Side-chain choices in a minibinder against UPF0311 protein LBMAG13_03780

The starting design is a 77-residue minibinder that sets a helix and several strands against its target, the UPF0311 protein LBMAG13_03780 from Actinomycetota. Every structure and binding outcome here comes from computation, not from experiment.

Starting design: MSTLYVYQDGNRVLRVIITTKDGTVTQVARRYKNGKLVKAFTWKAPATEDGFKFAEFLLFILSFTAGELIEKRVIDN

Target, possibly one domain of the protein: MPQNINSLSVEYLFTINATLADPVVIPNGPLGTRVIVPVTGGTFSGPRASGTIASVGADWLTMRGNGTAQLDVRIILTTDDGASIYMTYTGVMAPGADGPQIVTAPLFQAGDERYAWLNDIQAVAIGKPGQNRVDYEVYKVIG

Modelled complex:
């Protein structure tokens, strides 16, 4: 039996501070409205990995009819010691008690053996938008 | 009825007008840099509860990079 049916155990991985560019809006298309939010850079920092965010990524956001959005993000993390880590996540942005909240489910792909442990985990992350940025606290699900 | 929202971040300005007329809600957004128009779009939907929610959410998304809201006013037509 689970030892706590009201919570899920997690381990902190790192904090992401991503910088953003103005969105590209494709209004009223046949599949609805698409919003593309470029990622221009930023940093990530944690006990097992730290570095920068490459300027090649974006969120291919889907605005949903009920006043929420579905995130579809692809970014590259460049570690301080030179590895590239592909990070992808889906998630939801919805109204919350303390303002809008972003909840995501990141996955990683790392070829460098120093970071290969990321390949075997499922992460969750809580995001907060800010001026020209979005900040995430990223956690590994333990169970 | 129309509502104007103006956001400013240094030399960048976002102006958004949300208009409800004849059963349609329309959002016109214009971005300026150094006073020059650099990007614009028009979005519209039926003037329903979902259409209004979408219009507000689109404005919220645009505001992520738009700095501070410096003006909000209803425009008489």
């Amino acid at each position: 039996m689970p030892q706590n049916i009201n919570s899920l155990s997690v381990e902190y991985l790192f904090t992401i501070n991503a910088t953003l560019a103005d969105p590209v809006v494709i209004p009223n298309g046949p599949l609805g409205t698409r919003v593309i939010v470029p990622v221009t850079g930023g940093t990530f920092s944690g006990p097992r990995a730290s570095g920068t965010i490459a300027s090649v990524g974006a969120d291919w956001l889907t605005m949903r009819g009920n006043g929420t959005a579905q995130l579809d993000v692809r970014i590259i993390l460049t570690t301080d010691d030179g590895a590239s880590i592909y990070m992808t996540y889906t998630g939801v942005m919805a109204p919350g008690a303390d303002g809008p909240q972003i909840v995501t489910a990141p996955l990683f792909q790392a070829g460098d053996e120093r970071y290969a442990w990321l390949n075997d985990i499922q992460a969750v992350a809580i995001g907060k938008p800010g001026q020209n940025r979005v900040d995430y606290e990223v956690y590994k699900v333990i169970g | 009825m129309s509502t104007l929202y103006v956001y400013q971040d240094g030399n960048r300005v976002l102006r958004v007008i949300i208009t409800t007329k004849d059963g349609t809600v329309t959002q016109v957004a214009r971005r300026y840099k150094n006073g020059k128009l650099v990007k614009a779009f028009t979005w519209k939907a039926p003037a329903t509860e979902d259409g209004f929610k979408f219009a507000e959410f689109l404005l919220f998304i645009l505001s992520f990079t738009a700095g501070e809201l410096i003006e909000k006013r209803v425009i008489d037509n």

From the binder's strands, Arg12 and Arg31 form salt bridges with target Asp22, while Phe41, Trp43 and Lys44 meet the target between Val25 and Asn28. The binder's helix presents Phe54, Phe57, Leu58, Phe60 and Phe64 to a surface that includes target Met63, Met93, Pro100 and Pro129. Just beyond it, binder Thr65 hydrogen-bonds to target Asp22. Each candidate mutates the incumbent, the best binder design so far, and is compared with it.

1. Q: What does Arg31Leu do in the binder's third strand? A: Computed binding goes down. Leucine still touches target Asp22 but cannot form arginine's salt bridge, so the missing charge pair is the likely cost. Arg31 stays.

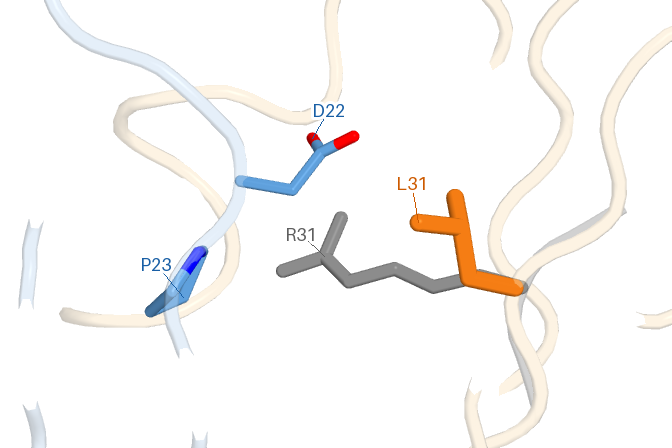
Arg31Leu beside target Asp22 and Pro23, with the old side chain gray, the new one orange and target residues blue. Dashes in these pictures mark polar contacts in a single prediction; the description keeps to bonds found in a majority of the models.

2. Q: How does Trp43Phe fare in the fourth strand? A: Predicted affinity is about the same, and the incumbent stands. Tryptophan lies against target Pro27 and Asn28, whereas phenylalanine keeps only Asn28. The larger ring's reach to the proline seems to add little.

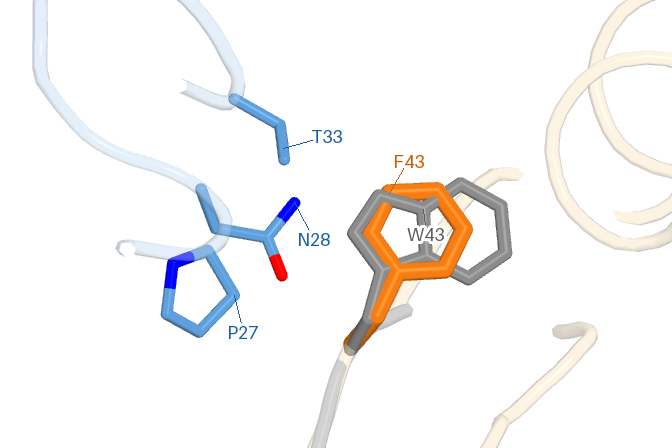
Trp43Phe with target Pro27, Asn28 and Thr33.

3. Q: What follows from Thr65Arg, in the loop after the helix? A: Predicted binding is weaker. Threonine nestles against target Leu20, Ala21 and Asp22 and hydrogen-bonds to the aspartate. Arginine loses that bond, though it gains one to the Leu20 backbone and reaches target Asn132. A short hydroxyl side chain apparently fits better, even beside an acid, and Thr65 remains.

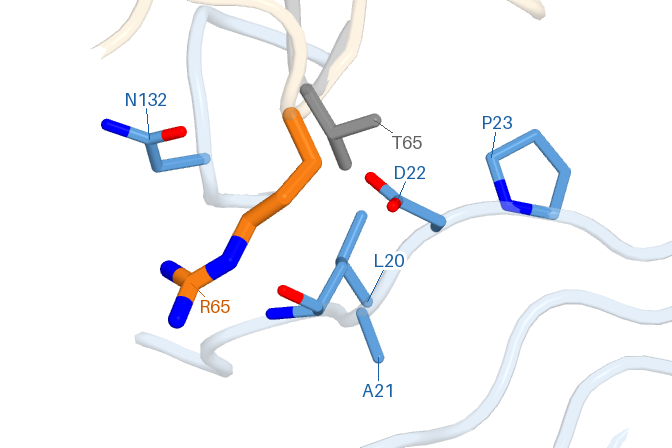
Thr65Arg among target Leu20, Ala21, Asp22, Pro23 and Asn132.

4. Q: What about Asp50Pro, early in the helix? A: Computed binding hardly moves. Aspartate only grazes target Gly65, and proline makes no lasting contact. There is little to lose, and helices often tolerate proline near their start. The mutation is not carried forward.

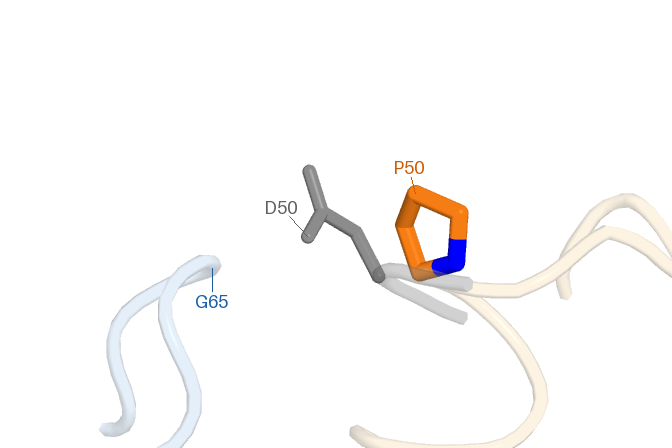
Asp50Pro near target Gly65.

5. Q: Where does Trp43Ser leave the design? A: Predicted affinity increases, and this candidate becomes the incumbent. Serine merely brushes target Pro27 and Asn28, where tryptophan rests fully, so the contacts do not explain the gain. Perhaps a small polar residue lets the surrounding surfaces settle in a way neither aromatic ring allows.

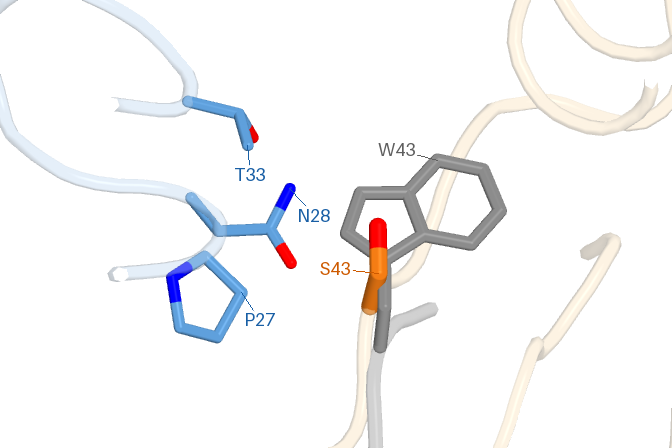
Trp43Ser facing target Pro27, Asn28 and Thr33.

6. Q: What happens with Phe60Pro, further along the helix? A: Predicted binding is far weaker, and Phe60 is retained. The phenylalanine sits against target Pro100, but the mutant cannot be placed reliably on the target, so its contacts are unknown. Proline lacks the backbone NH needed within a helix and may distort this one.

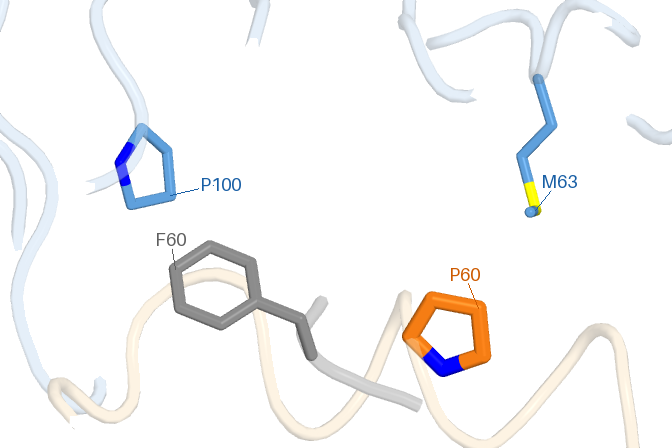
Phe60Pro with target Met63 and Pro100.

7. Q: How do Lys44Arg and Asp50Gly act together? A: Predicted affinity decreases, so neither is kept. Arg44 preserves the backbone hydrogen bond to target Asn28. In this incumbent Asp50 leans on target Asn66, whereas glycine only skims target Gly65, and binder Phe54 also loses target Arg64 and Gly65. Glycine may loosen the helix, but the two mutations are not separated.

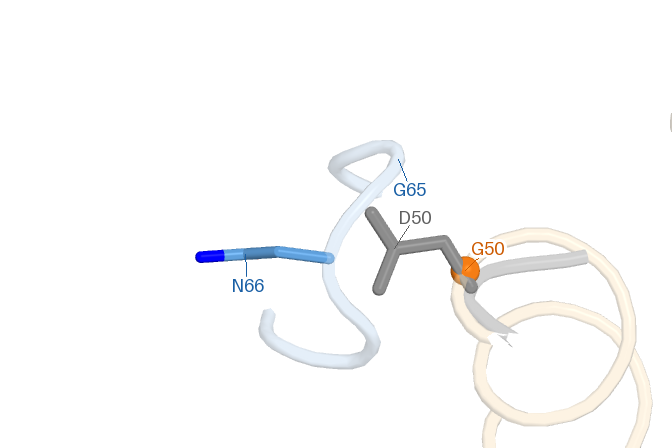
Asp50Gly beside target Gly65 and Asn66.

8. Q: What comes of Phe57Met with Phe64Gln, both on the helix? A: Computed binding goes up, and both enter the incumbent. Met57 keeps target Met63 and Met93 while exchanging Gly67, Thr68 and Ala69 for Ala94, Pro95 and Pro100. Gln64 gives up target Pro129, keeps the backbone bond with Asn132 and adds hydrogen bonds to the backbones of Gly130 and Arg133. Elsewhere, binder Ile61 gains target Met93, and binder Gly67 loses its backbone bond to target Gln131. Flexible nonpolar packing, the new hydrogen bonds or both could be responsible.

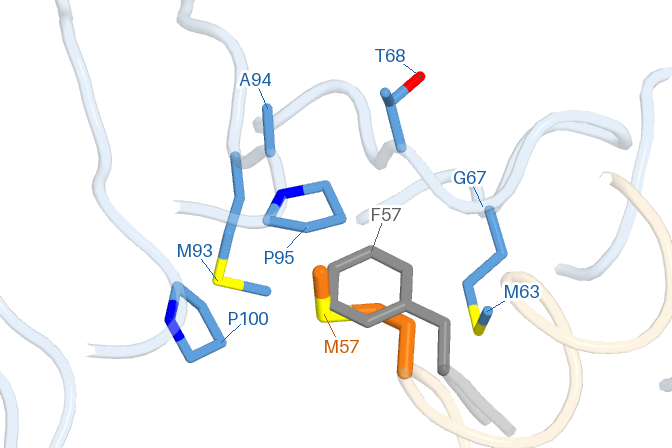
Phe57Met amid target Met63, Gly67, Thr68, Met93, Ala94, Pro95 and Pro100.

9. Q: Does Glu68Tyr, in the fifth strand, change anything? A: Predicted affinity stays about level. A hydrogen bond to target Gln131 gives way to packing against it, and binder Gly67 regains its backbone bond to the same glutamine. These exchanges may cancel. The incumbent keeps Glu68.

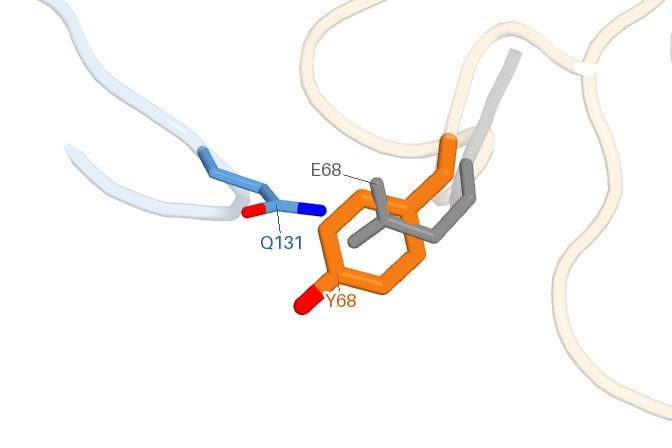
Glu68Tyr next to target Gln131.

10. Q: What is the effect of Arg12Glu with Phe54Asp? A: Computed binding is essentially unchanged, and neither is adopted. Glu12 replaces a salt bridge with a like charge near target Asp22. Asp54 loses target Thr33 and Arg64, keeps Met63, and both touches Gly65 and hydrogen-bonds to its backbone. Binder Lys39 adds a bond to the backbone of target Pro23, and binder Met57 reaches target Gly67. Those gains may offset the repulsion.

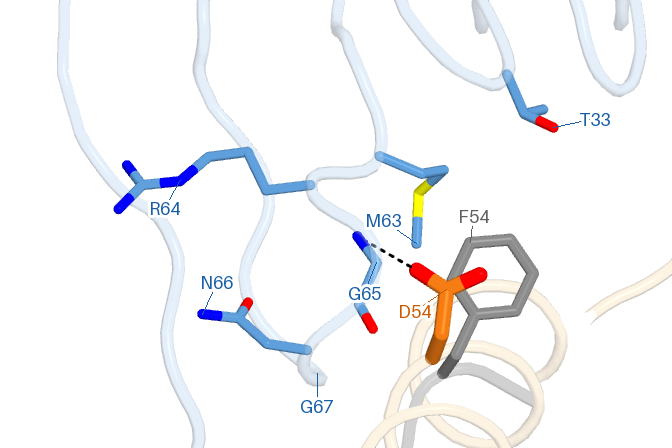
Phe54Asp with target Thr33 and Met63 through Gly67.

11. Q: How does Asp50Leu compare? A: Predicted affinity is lower, so Asp50 stays. Both side chains contact target Asn66, although binder Phe54 now loses target Thr33. That is a thin explanation. Aspartate often stabilizes the start of a helix, where proline can also fit, and leucine may suit that setting less well.

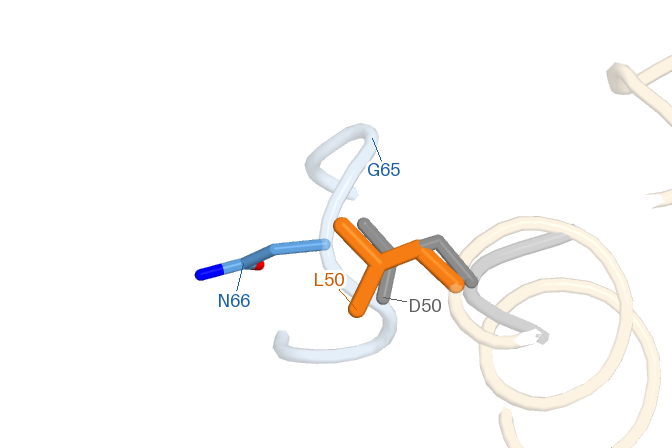
Asp50Leu near target Gly65 and Asn66.

12. Q: What if Asp50Pro comes with Met57Phe? A: Computed binding goes down, and the incumbent holds. Pro50 still meets target Asn66. Phe57 keeps target Met63 and Pro100 but trades Met93, Ala94 and Pro95 for Gly67 and Thr68, while binder Ile61 also leaves target Met93. Suspicion falls on the ring, since Asp50Pro alone is neutral, though that comparison uses an earlier incumbent.

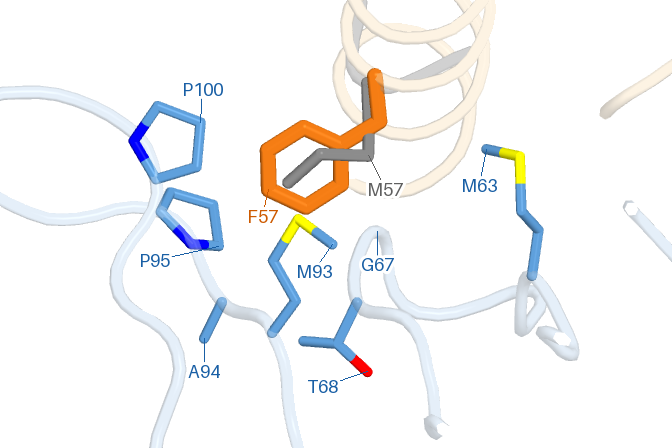
Met57Phe among target Met63, Gly67, Thr68, Met93, Ala94, Pro95 and Pro100.

13. Q: What do Leu58Asn and Thr65Val produce? A: Predicted affinity decreases sharply, and both are dropped. Leu58 lightly touches target Val35 and Met63, while Asn58 brushes only Met63. Val65 retains target Leu20, Ala21 and Asp22 but has no hydroxyl to bond with the aspartate. Thr65Arg loses that bond too, which suggests it matters, yet a polar amide in nonpolar surroundings may share the blame.

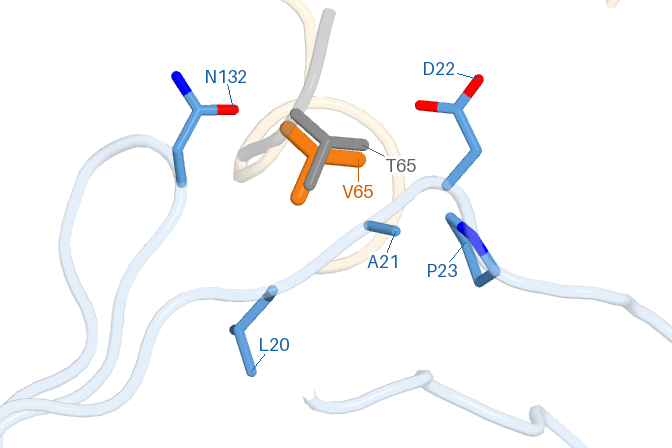
Thr65Val alongside target Leu20, Ala21, Asp22, Pro23 and Asn132.

14. Q: How does the design respond to Phe54Gln? A: Predicted binding is much the same, leaving the incumbent in place. The ring's packing against target Thr33, Met63 and Arg64 becomes glancing contact with Met63, Arg64, Gly65 and Gly67. Binder Ser43 meanwhile gains a hydrogen bond to target Thr33. An aromatic residue appears dispensable here.

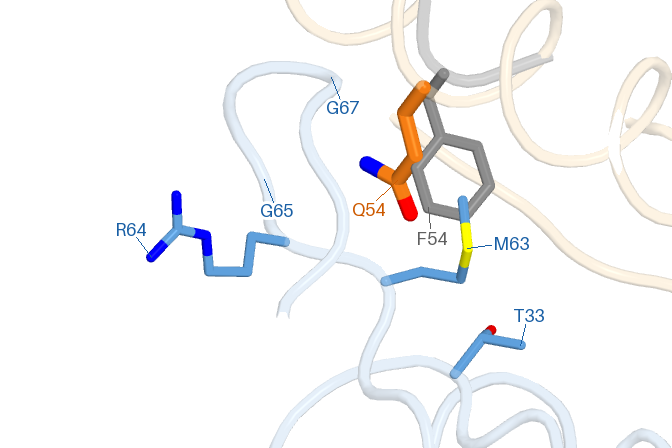
Phe54Gln with target Thr33, Met63, Arg64, Gly65 and Gly67.

15. Q: What results from Arg31Leu with Phe60Val? A: Predicted binding is weaker, and the candidate is set aside. Leu31 loses the salt bridge and scarcely reaches target Asp22. Val60 holds target Pro100 but not Pro129, both of which Phe60 now spans. Binder Lys39 gains a bond to the backbone of target Pro23. Because Arg31Leu is unfavorable alone, valine's own effect remains uncertain.

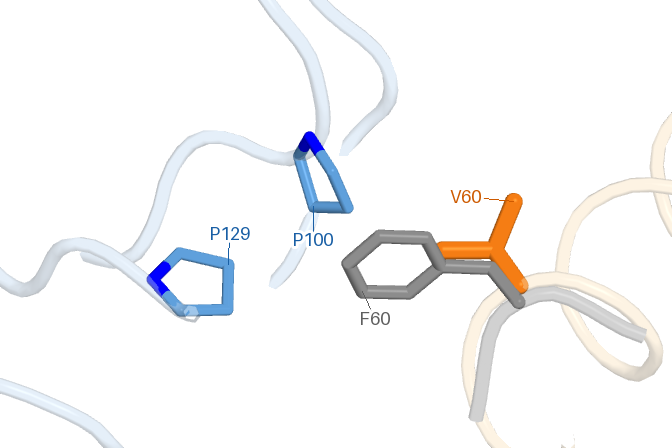
Phe60Val beside target Pro100 and Pro129.

16. Q: Where do Phe54Glu and Gln64Arg take the design? A: Computed binding holds roughly steady, so the incumbent is unchanged. Glu54 leaves target Thr33 and Arg64, rests against Met63 and Gly65, and hydrogen-bonds to the backbones of Gly65, Asn66 and Gly67. Arg64 keeps the backbone bond with target Asn132 but loses glutamine's bonds to Gly130 and Arg133. A gain at one site may balance a loss at the other.

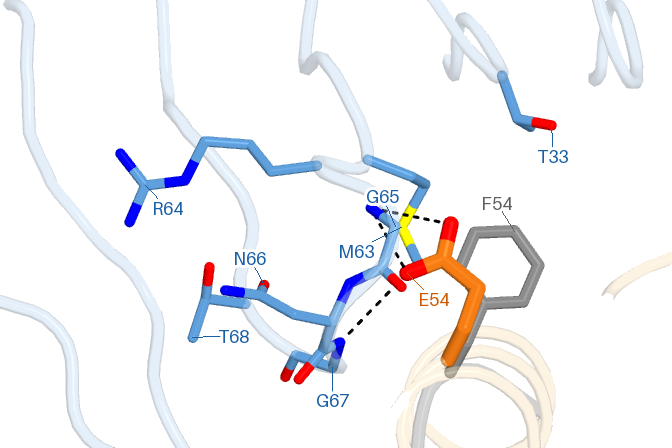
Phe54Glu with target Thr33 and Met63 through Thr68.

17. Q: What does Phe54Glu do alongside Leu62Ile? A: Predicted affinity is higher, and the incumbent takes both. Glu54 again bonds to the backbone of the target's Gly65 to Gly67 loop, where NH groups would suit a carboxylate, and this time Gln64 remains. Ile62 settles against target Pro23, whereas leucine only skims Pro23 and Val25. Binder Met57 also gains target Gly67. Either mutation may contribute, as neither is tested alone.

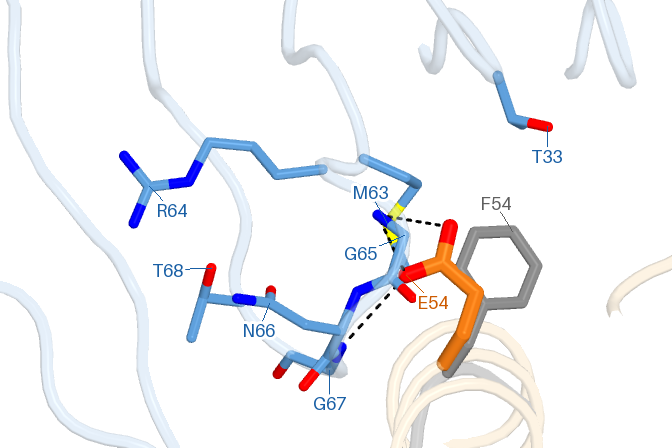
Phe54Glu near target Thr33, Met63, Arg64, Gly65, Asn66, Gly67 and Thr68.

18. Q: What difference does Ile62Val make? A: Predicted affinity barely shifts, and Ile62 stays. Valine, one carbon smaller, makes only faint contact with target Pro23 and Val25. Isoleucine's closer fit against the proline therefore seems not to be essential.

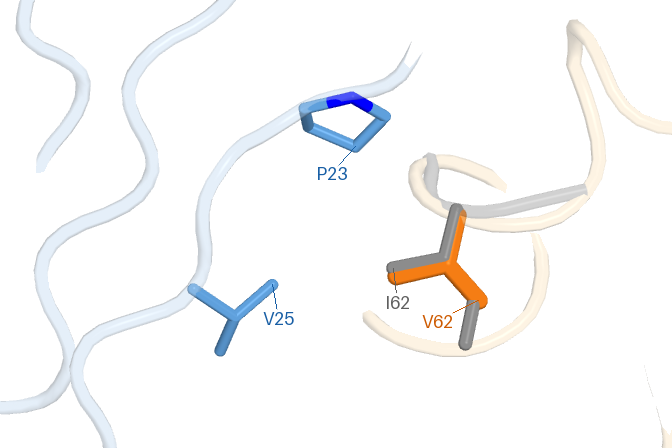
Ile62Val facing target Pro23 and Val25.

19. Q: How do Lys44Thr and Leu58Trp fare? A: Computed binding goes down, and neither is carried forward. Thr44 loses the backbone hydrogen bond to target Asn28 and finds no stable partner. Trp58 presses against target Val25, Val35 and Met63, more contact than leucine makes, but binder Ile62 loses target Pro23. The missing bond, crowding by the large ring or both may account for the decline.

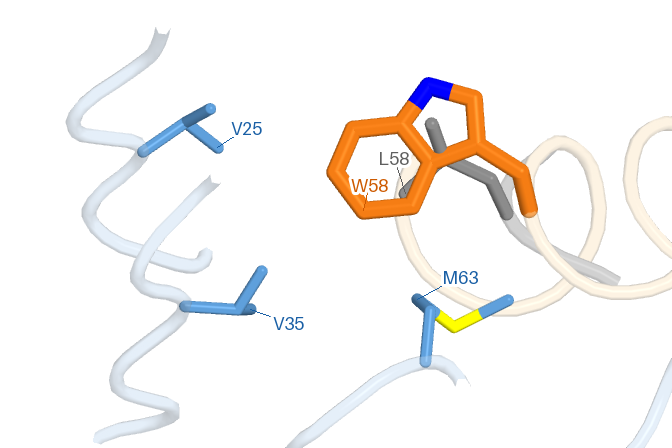
Leu58Trp with target Val25, Val35 and Met63.

The best design overall is candidate 17, carrying Trp43Ser, Phe54Glu, Phe57Met, Leu62Ile and Phe64Gln. Its predicted binding is far stronger than the starting design's, and its interface is modelled with confidence.

Final design: MSTLYVYQDGNRVLRVIITTKDGTVTQVARRYKNGKLVKAFTSKAPATEDGFKEAEMLLFIISQTAGELIEKRVIDN

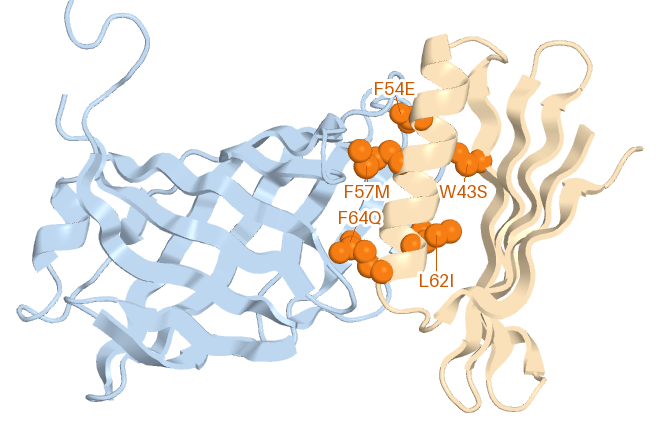
The whole final complex, with the target pale blue, the binder pale orange and side chains that differ from the start as orange spheres.

What, then, does this target want from a binder? The predictions favor a helix with a nonpolar center and polar flanks. Binder Met57, Phe60 and Ile61 cover the patch around target Met63, Met93, Pro100 and Pro129, with isoleucine or valine serving at binder position 62. On either side, binder Glu54 and Gln64 hydrogen-bond to the target's backbone, although the support for them, as for Met57, comes from paired mutations.

At target Asp22, the predictions favor a positive charge from binder Arg31 and a compact hydroxyl from binder Thr65, while the need for Arg12's salt bridge is less clear. Near target Pro27 and Asn28, they favor a small serine over an aromatic ring at binder position 43, with Phe41's packing and Lys44's backbone bond in place. On the binder, they argue against proline at 60, leucine at 31 or 50, and arginine at 65. Glycine at 50, asparagine or tryptophan at 58, and valine at 65 also deserve caution, though each is seen only alongside another mutation.